Biochemist: The target is a cytochrome c from unclassified Flavobacteriaceae: MRFIFLIILLSTSSLAQQSSGDSYMRGQMLYVDFCVRCHLPDGTGETGLIPPLANADFLQDIQATVQSIKYGIHGPITVNGLIYNNTMAPMGLENDEIADVTNYILNSWGNSADVIVTEAYVREIKETK

The starting design is a 67-residue minibinder: MYERHRRRFALLLAHFELMRDTVRRSPIDPRERERQLAFLREAYRQTRAYRRPRLPEVAREEARQRQ

A model of the two together, with the target as the first chain:
Amino acid sequence: MRFIFLIILLSTSSLAQQSSGDSYMRGQMLYVDFCVRCHLPDGTGETGLIPPLANADFLQDIQATVQSIKYGIHGPITVNGLIYNNTMAPMGLENDEIADVTNYILNSWGNSADVIVTEAYVREIKETK
Amino acid sequence: MYERHRRRFALLLAHFELMRDTVRRSPIDPRERERQLAFLREAYRQTRAYRRPRLPEVAREEARQRQ
């Protein structure tokens, strides 16, 4: 295999990693701005009051995760077997900002997702009753 | 950009008031209620004191706006 093909492959991998990394960096900034004082720097939240994001089973439902950030959440939810019954108000983030903070959350503190959330995906998410 | 974030911080502070009122009404152990109220007071204080760090993107946006 020629040396030129290896360079092209490395460039492709580096470009894709850089693109995802940019979303994670922007998402981290949004997390620090609006989320961290409740969910904490390690994503652990506050048991009984603020649900965790680190290793949280709720995050397996990406649609519900985006809906929660975009439209807020009220009333009881269950996270890792515990009930949280308070309110998280929407912060008025734009769709691209919601995508970025969601990507940060889905890939932080041991979390991993097989997909990258896009602005277009967030745009199509509607409020549910 | 800075004005949009200011409004978002005002909404976040108002949200802490709503959470606090919900905790006050919760039928939970009084010691647990006080622990949750203390957490919300500190989160509110830190939100009011928070100063957004200066970023390369913010600096580039400010430079564009000066033209």

How does it sit?

Structural biologist: All structures and binding outcomes here are computed, not measured. The binder's first helix runs across target F34, M91 and the loop from N86 to A89. Its second covers target D33, R37 and the loop from E46 to I50.

Biochemist: Suppose F9Y, H15F, F16Y and F39L are present. Is this a poorer binder?

Structural biologist: Yes, much poorer in prediction, with no reliable placement. The original F39 nestles among target C38, L40, E46, L49 and I50. Leucine may underfill that site, though all four swaps alter contact residues.

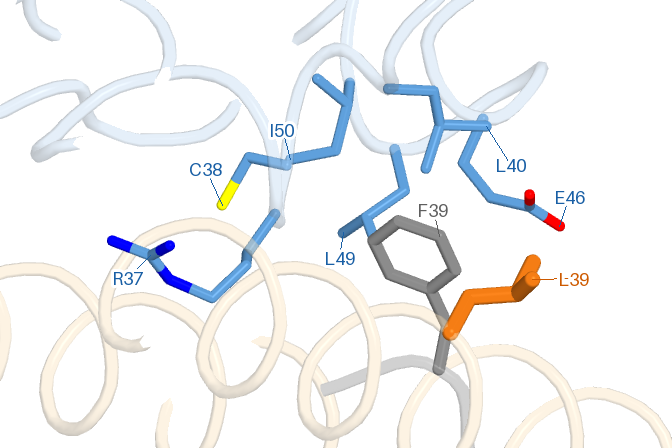
F39L (old side chain gray, new orange), overlaid on the earlier pose near target C38, L49 and I50 (blue). Dashes in these pictures mark polar contacts in a single prediction; the description keeps to bonds found in a majority of the models.

Biochemist: What is your verdict on M19F, R35L and L40Y?

Structural biologist: Unfavourable; predicted binding falls sharply. Leucine cannot keep R35's salt bridge to target E46 or its hydrogen bond to the T47 backbone. F19 trades target L49 and N86 for T87, while Y40 still meets L49.

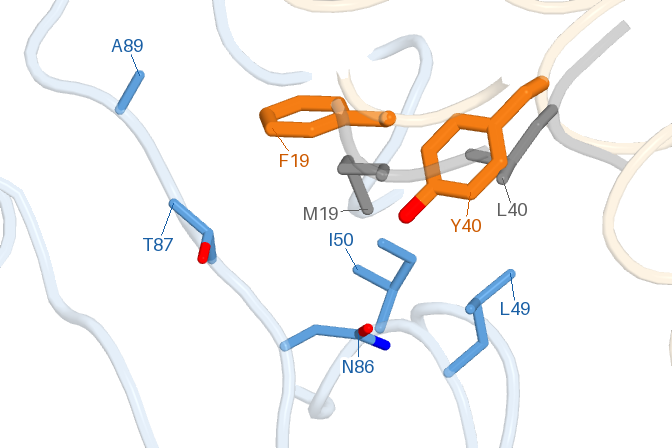
M19F and L40Y near target L49, N86 and T87.

Biochemist: Should H15S with F16I be avoided?

Structural biologist: No, it boosts predicted binding and becomes the template. In the first helix, S15 keeps histidine's hydrogen bond to the target A89 backbone but drops the one to T87. I16 still touches target C38, and binder L11 now reaches M91. Smaller side chains may let the helix settle better.

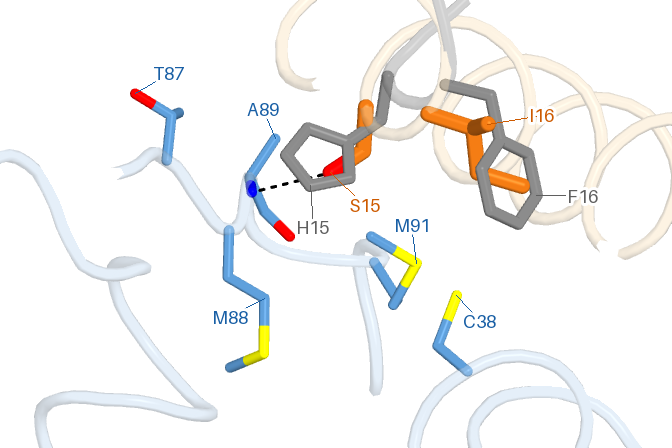
H15S and F16I near target C38, T87 and A89.

Biochemist: Would L40K with Y50I compromise the hold?

Structural biologist: Yes, severely; no convincing complex is predicted. Lysine puts a charge beside hydrophobic target L49. Isoleucine lacks the ring and hydroxyl with which Y50 covers target V32, D33 and R37 and hydrogen-bonds to D33. Either could be costly.

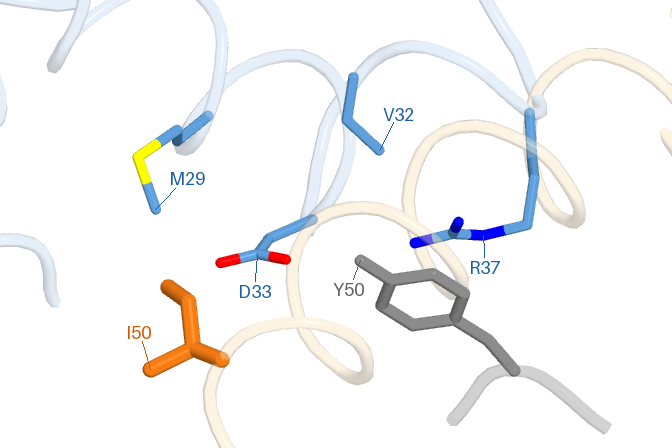
Y50I overlaid on the earlier pose near target V32, D33 and R37.

Biochemist: Does the variant with R4E, R8H, L18R and Y50F gain or lose affinity?

Structural biologist: It loses a great deal of predicted affinity. H8 keeps the hydrogen bond to the target G92 backbone but not arginine's salt bridge to E97, and F50 cannot hydrogen-bond to D33. E4 makes no lasting contact and may be repelled by this acidic patch; R18 only grazes the target.

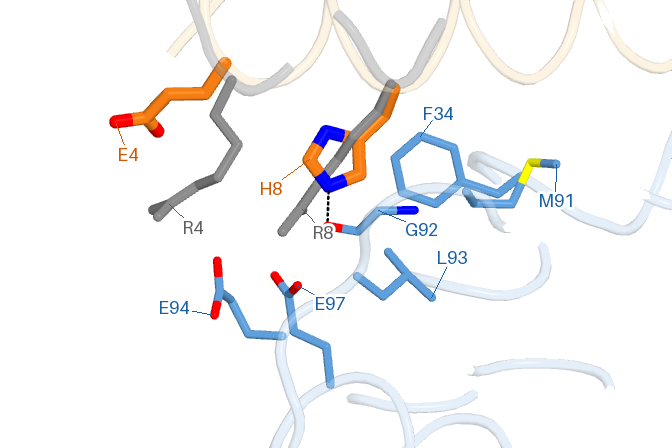
R8H and R4E near target G92, E94 and E97.

Biochemist: Suppose we have R4K, H5R and T22V. Is binding poorer?

Structural biologist: No, it is predicted to improve, and this becomes the template. Positions 4 and 5 previously contributed little contact; now K4 forms a salt bridge with target E94, and R5 with D33. V22 rests on target N86 as threonine did. The charge pairing plausibly explains the gain.

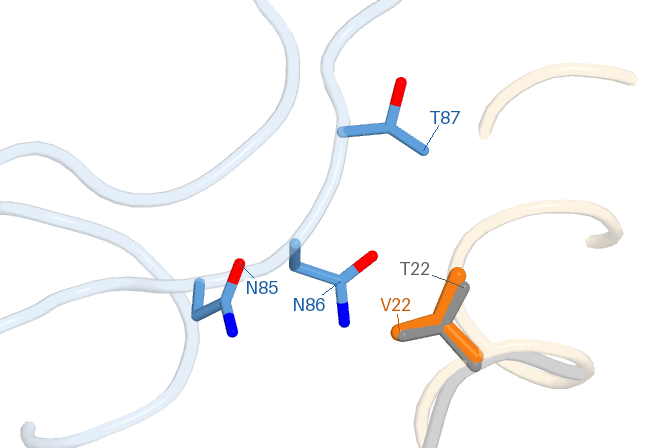
T22V near target N86.

Biochemist: How would you judge Y44H with Q46E?

Structural biologist: Neutral; predicted binding is flat, so the template stays. Position 44 has no stable contact either way. E46, in the second helix, lies against target R37 like the glutamine, without forming a salt bridge.

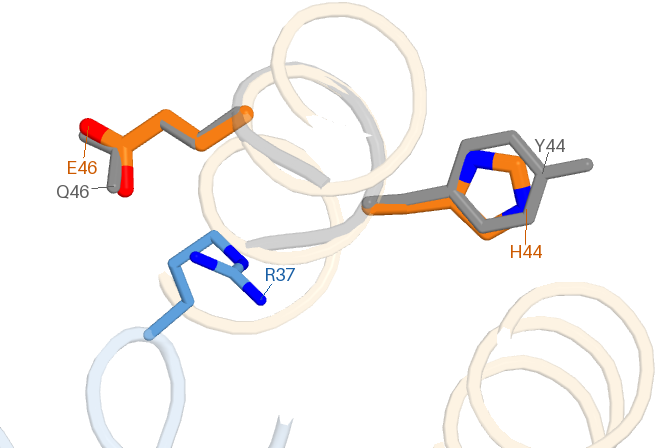
Q46E and Y44H near target R37.

Biochemist: Should we avoid R8Q, P27G and R66A?

Structural biologist: Together, yes; predicted binding plunges and the placement is uncertain. Glutamine lacks the charge R8 pairs with target E97. The other positions have no regular contact, though glycine might loosen the loop between the helices. The cause is unresolved.

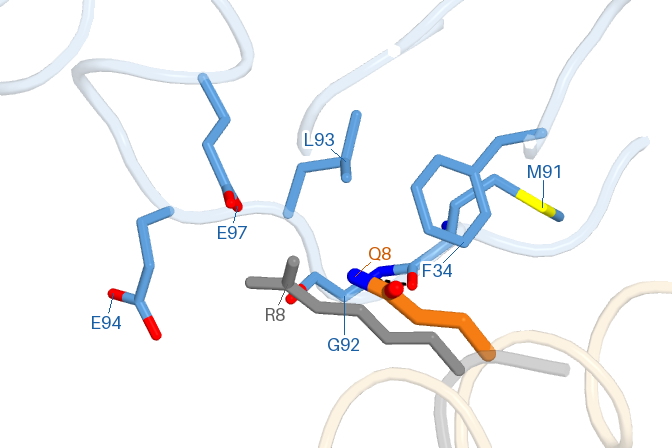
R8Q near target F34, G92 and E97.

Biochemist: Are L18Q, Q46E and R52P likely to weaken the grip?

Structural biologist: Unlikely; the modelled grip is about the same, and the template stands. Position 18 only brushes target N86 and T87 before and after, E46 stays against R37, and P52 grazes D33 where arginine had no firm contact.

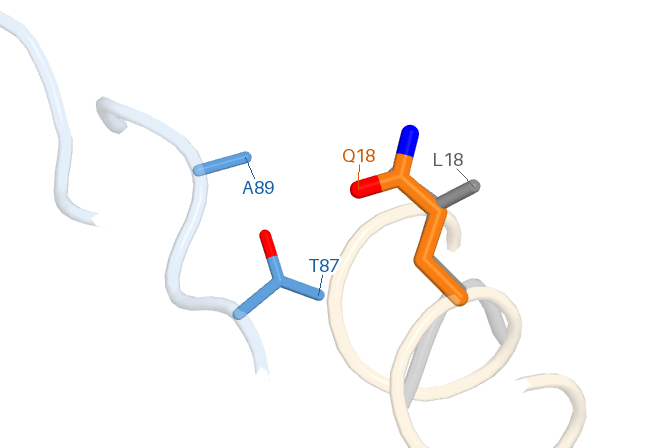
L18Q near target T87 and A89.

Biochemist: Is affinity gained or lost with K4R, R5Y, I16F and Q46E?

Structural biologist: Lost, in prediction. The salt bridges from positions 4 and 5 to target E94 and D33 both disappear, with Y5 leaning on F34 instead. F16 still meets target C38, but binder S15 loses its hydrogen bond to A89. Q46E appears in neutral variants, so I suspect the other swaps.

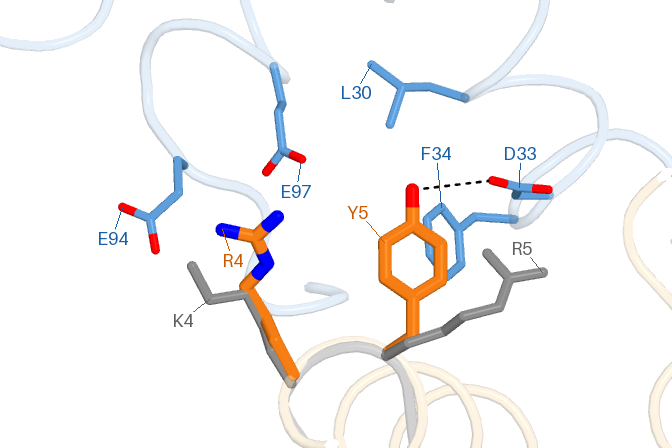
R5Y and K4R near target D33, F34 and E94.

Biochemist: Suppose F9Y, L11V and R35M go in. Does binding suffer?

Structural biologist: Yes, a large drop is predicted. Y9 adds hydrogen bonds to target R37 and the D33 backbone, and V11 keeps M91. But M35 abandons target E46 and T47, and binder M19 and V22 lose contacts around N86. Apparently the new bonds cannot compensate.

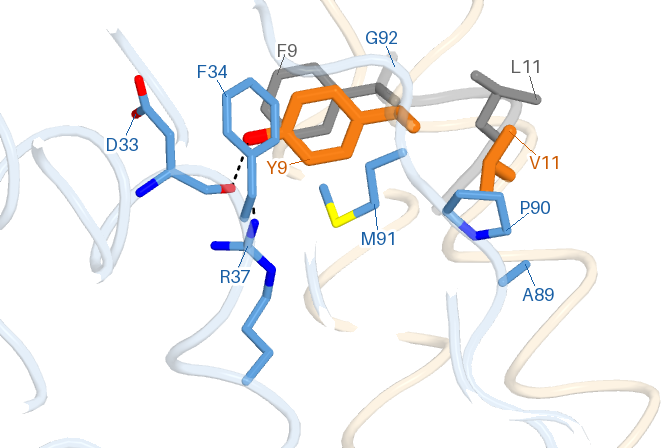
F9Y and L11V near target D33, R37 and M91.

Biochemist: And your verdict on R8D, L11F, L18H and F39K?

Structural biologist: Strongly unfavourable in prediction, with no dependable binding arrangement. Aspartate brings a like charge toward target E97, and lysine puts a charge into F39's largely hydrophobic site. Both look costly, though neither is isolated.

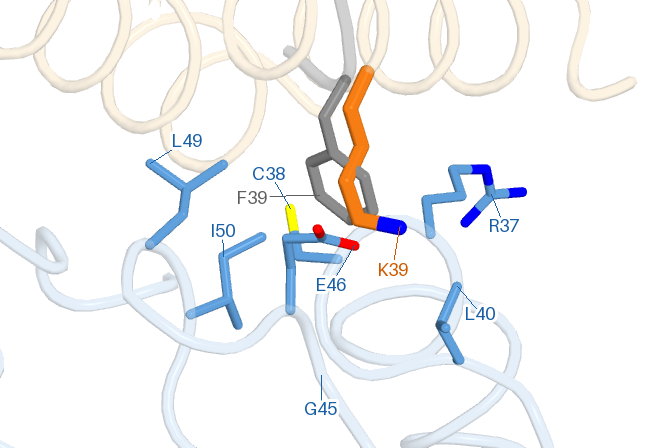
F39K near target C38, L40, L49 and I50.

Biochemist: Is the set K4R, L12E, R35K and Y50F one to avoid?

Structural biologist: Yes, predicted binding drops. E12 gains a salt bridge to target R37 but gives up leucine's packing against F34. K35 retains the E46 bridge without the T47 hydrogen bond, R4 loses the E94 bridge, and F50 the D33 hydrogen bond. Those losses seem to outweigh the new pair.

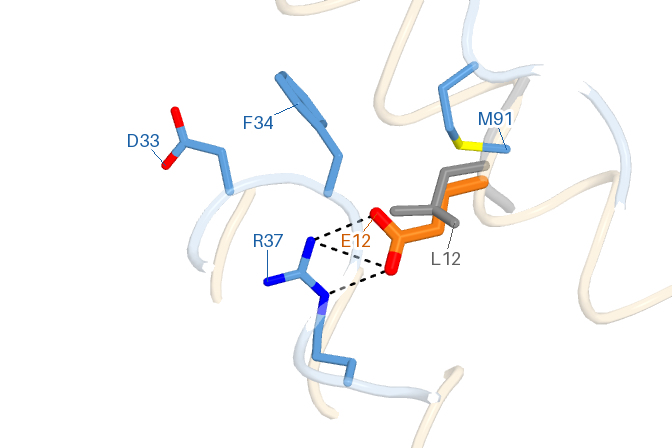
L12E near target F34, R37 and M91.

Biochemist: Would L18Q, R20M and Q46E compromise the hold?

Structural biologist: Probably not; the predicted hold is about level, and the template is retained. Q18 settles against target T87, which leucine only skims, position 20 stays out of the interface, and E46 keeps R37.

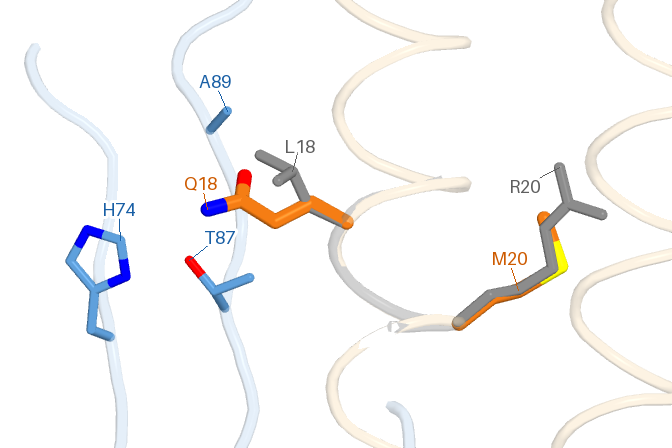
L18Q and R20M near target T87 and A89.

Biochemist: Do R8T, L11F, R35Q and Y50F raise or lower affinity?

Structural biologist: They lower predicted affinity greatly, leaving the pose undefined. The swaps remove the charges facing target E97 and E46 and the hydroxyl facing D33, while adding bulk beside M91. The damage may be cumulative.

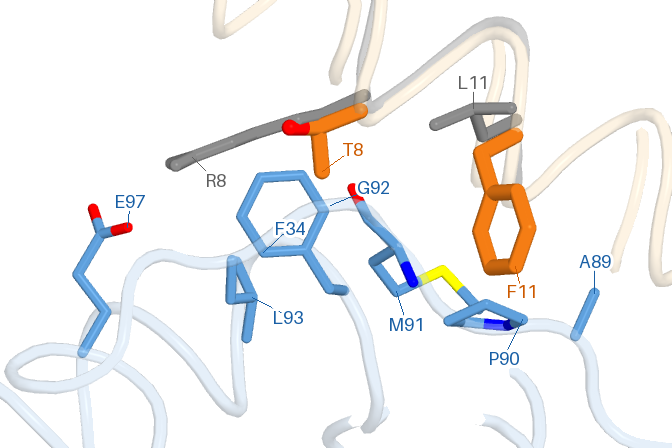
R8T and L11F overlaid on the earlier pose near target M91 and E97.

Biochemist: Suppose the binder carries V22I, F39L, L40V and Y50N. Is it poorer?

Structural biologist: Yes, far poorer in prediction, without a trustworthy placement. Three second-helix side chains shrink, which probably leaves gaps around target L49, I50 and R37. The effect of I22, beside target N86, cannot be separated.

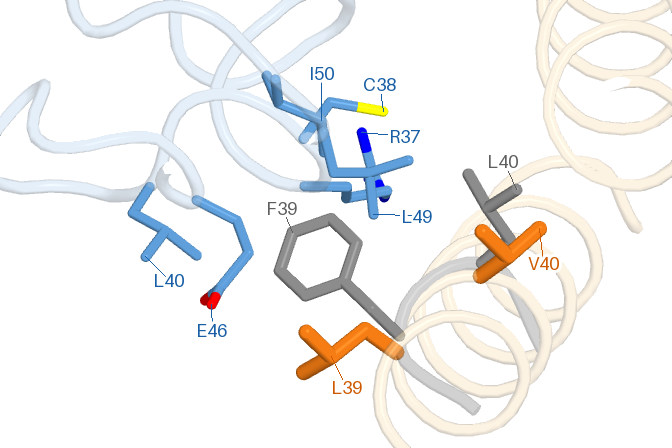
F39L and L40V near target C38, L49 and I50.

Biochemist: What verdict do K4I, R5A, R8Q and L11Y get?

Structural biologist: Unfavourable; predicted binding falls steeply and no clear pose emerges. The positive charges paired with target E94, D33 and E97 all go at once, and tyrosine may crowd M91.

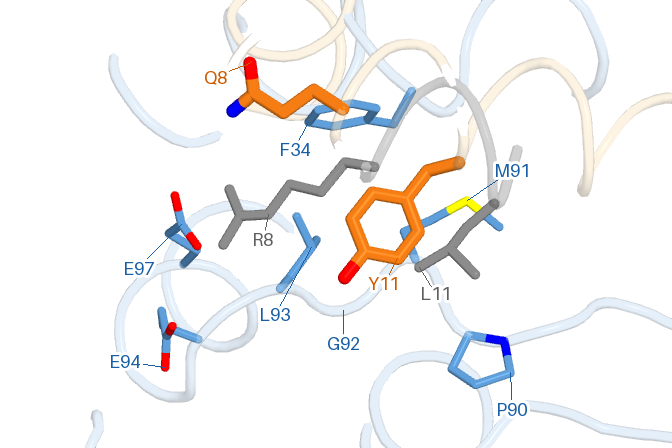
R8Q and L11Y overlaid on the earlier pose near target M91, E94 and E97.

Biochemist: Should Q46L with T47K be avoided?

Structural biologist: Yes, modelled binding declines. L46 still touches target R37, but K47 loses threonine's hydrogen bond to it and may be repelled by its charge. The binder shifts, and its Y50 leaves target V32 and D33 for V36 and P41.

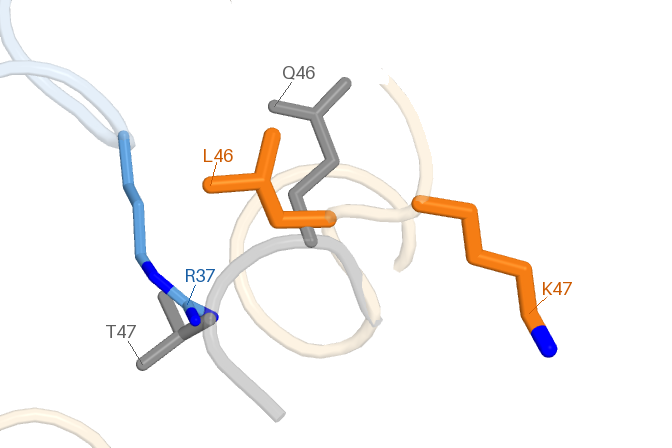
Q46L and T47K near target R37.

Biochemist: Would R8Q, P30D, E42R and P56A loosen the hold?

Structural biologist: Unlikely; it is predicted to tighten, making this the template. Q8 keeps target F34 and the G92 backbone bond, and replaces the salt bridge to E97 with a hydrogen bond. Binder K4 now also pairs with E97, and R5 lies against F34. The other swaps make no lasting contact, though replacing prolines may steady the second helix. R8Q also appears in much weaker variants, so context evidently matters and no single swap earns the credit.

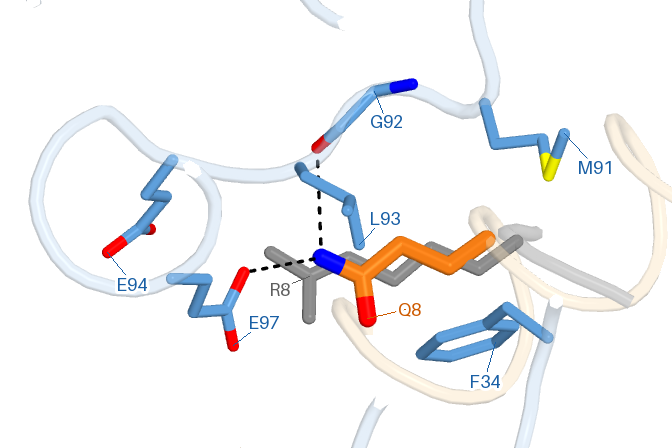
R8Q near target F34, G92 and E97.

Biochemist: Which design is best overall?

Structural biologist: That one, with a confident interface and predicted binding far above the start. It carries R4K, H5R, R8Q, H15S, F16I, T22V, P30D, E42R and P56A: MYEKRRRQFALLLASIELMRDVVRRSPIDDRERERQLAFLRRAYRQTRAYRRPRLAEVAREEARQRQ

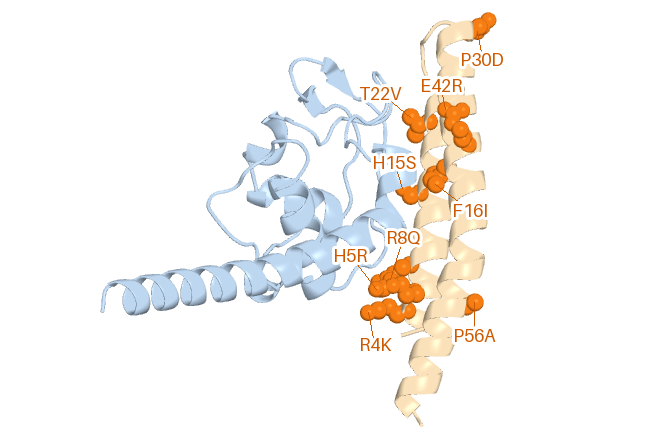
The final complex, with the target pale blue, the binder pale orange and changed side chains as orange spheres.

Biochemist: What does this target want from a binder?

Structural biologist: The predictions favor positive charges facing its acidic residues: K4 and R5 toward target D33, E94 and E97, and R35 toward E46. Position 8 can be glutamine, hydrogen-bonding to target G92 and E97, with those neighbouring charges present.

They also favor hydrophobic packing, with F9, L11 and L12 over target F34 and M91, and F39 and L40 around L49. Compact S15 and I16 suit target A89 and C38, while M19 and V22 cover N86. The hydroxyls of T47 and Y50 bond to target R37 and D33. Binder positions 18, 20 and 44 look tolerant, as does glutamate at 46.

Since the swaps come in groups, the warnings are inferences: avoid shrinking or charging F39, replacing R35 or Y50, stripping the first helix's positive charges, and putting lysine at 47 beside target R37.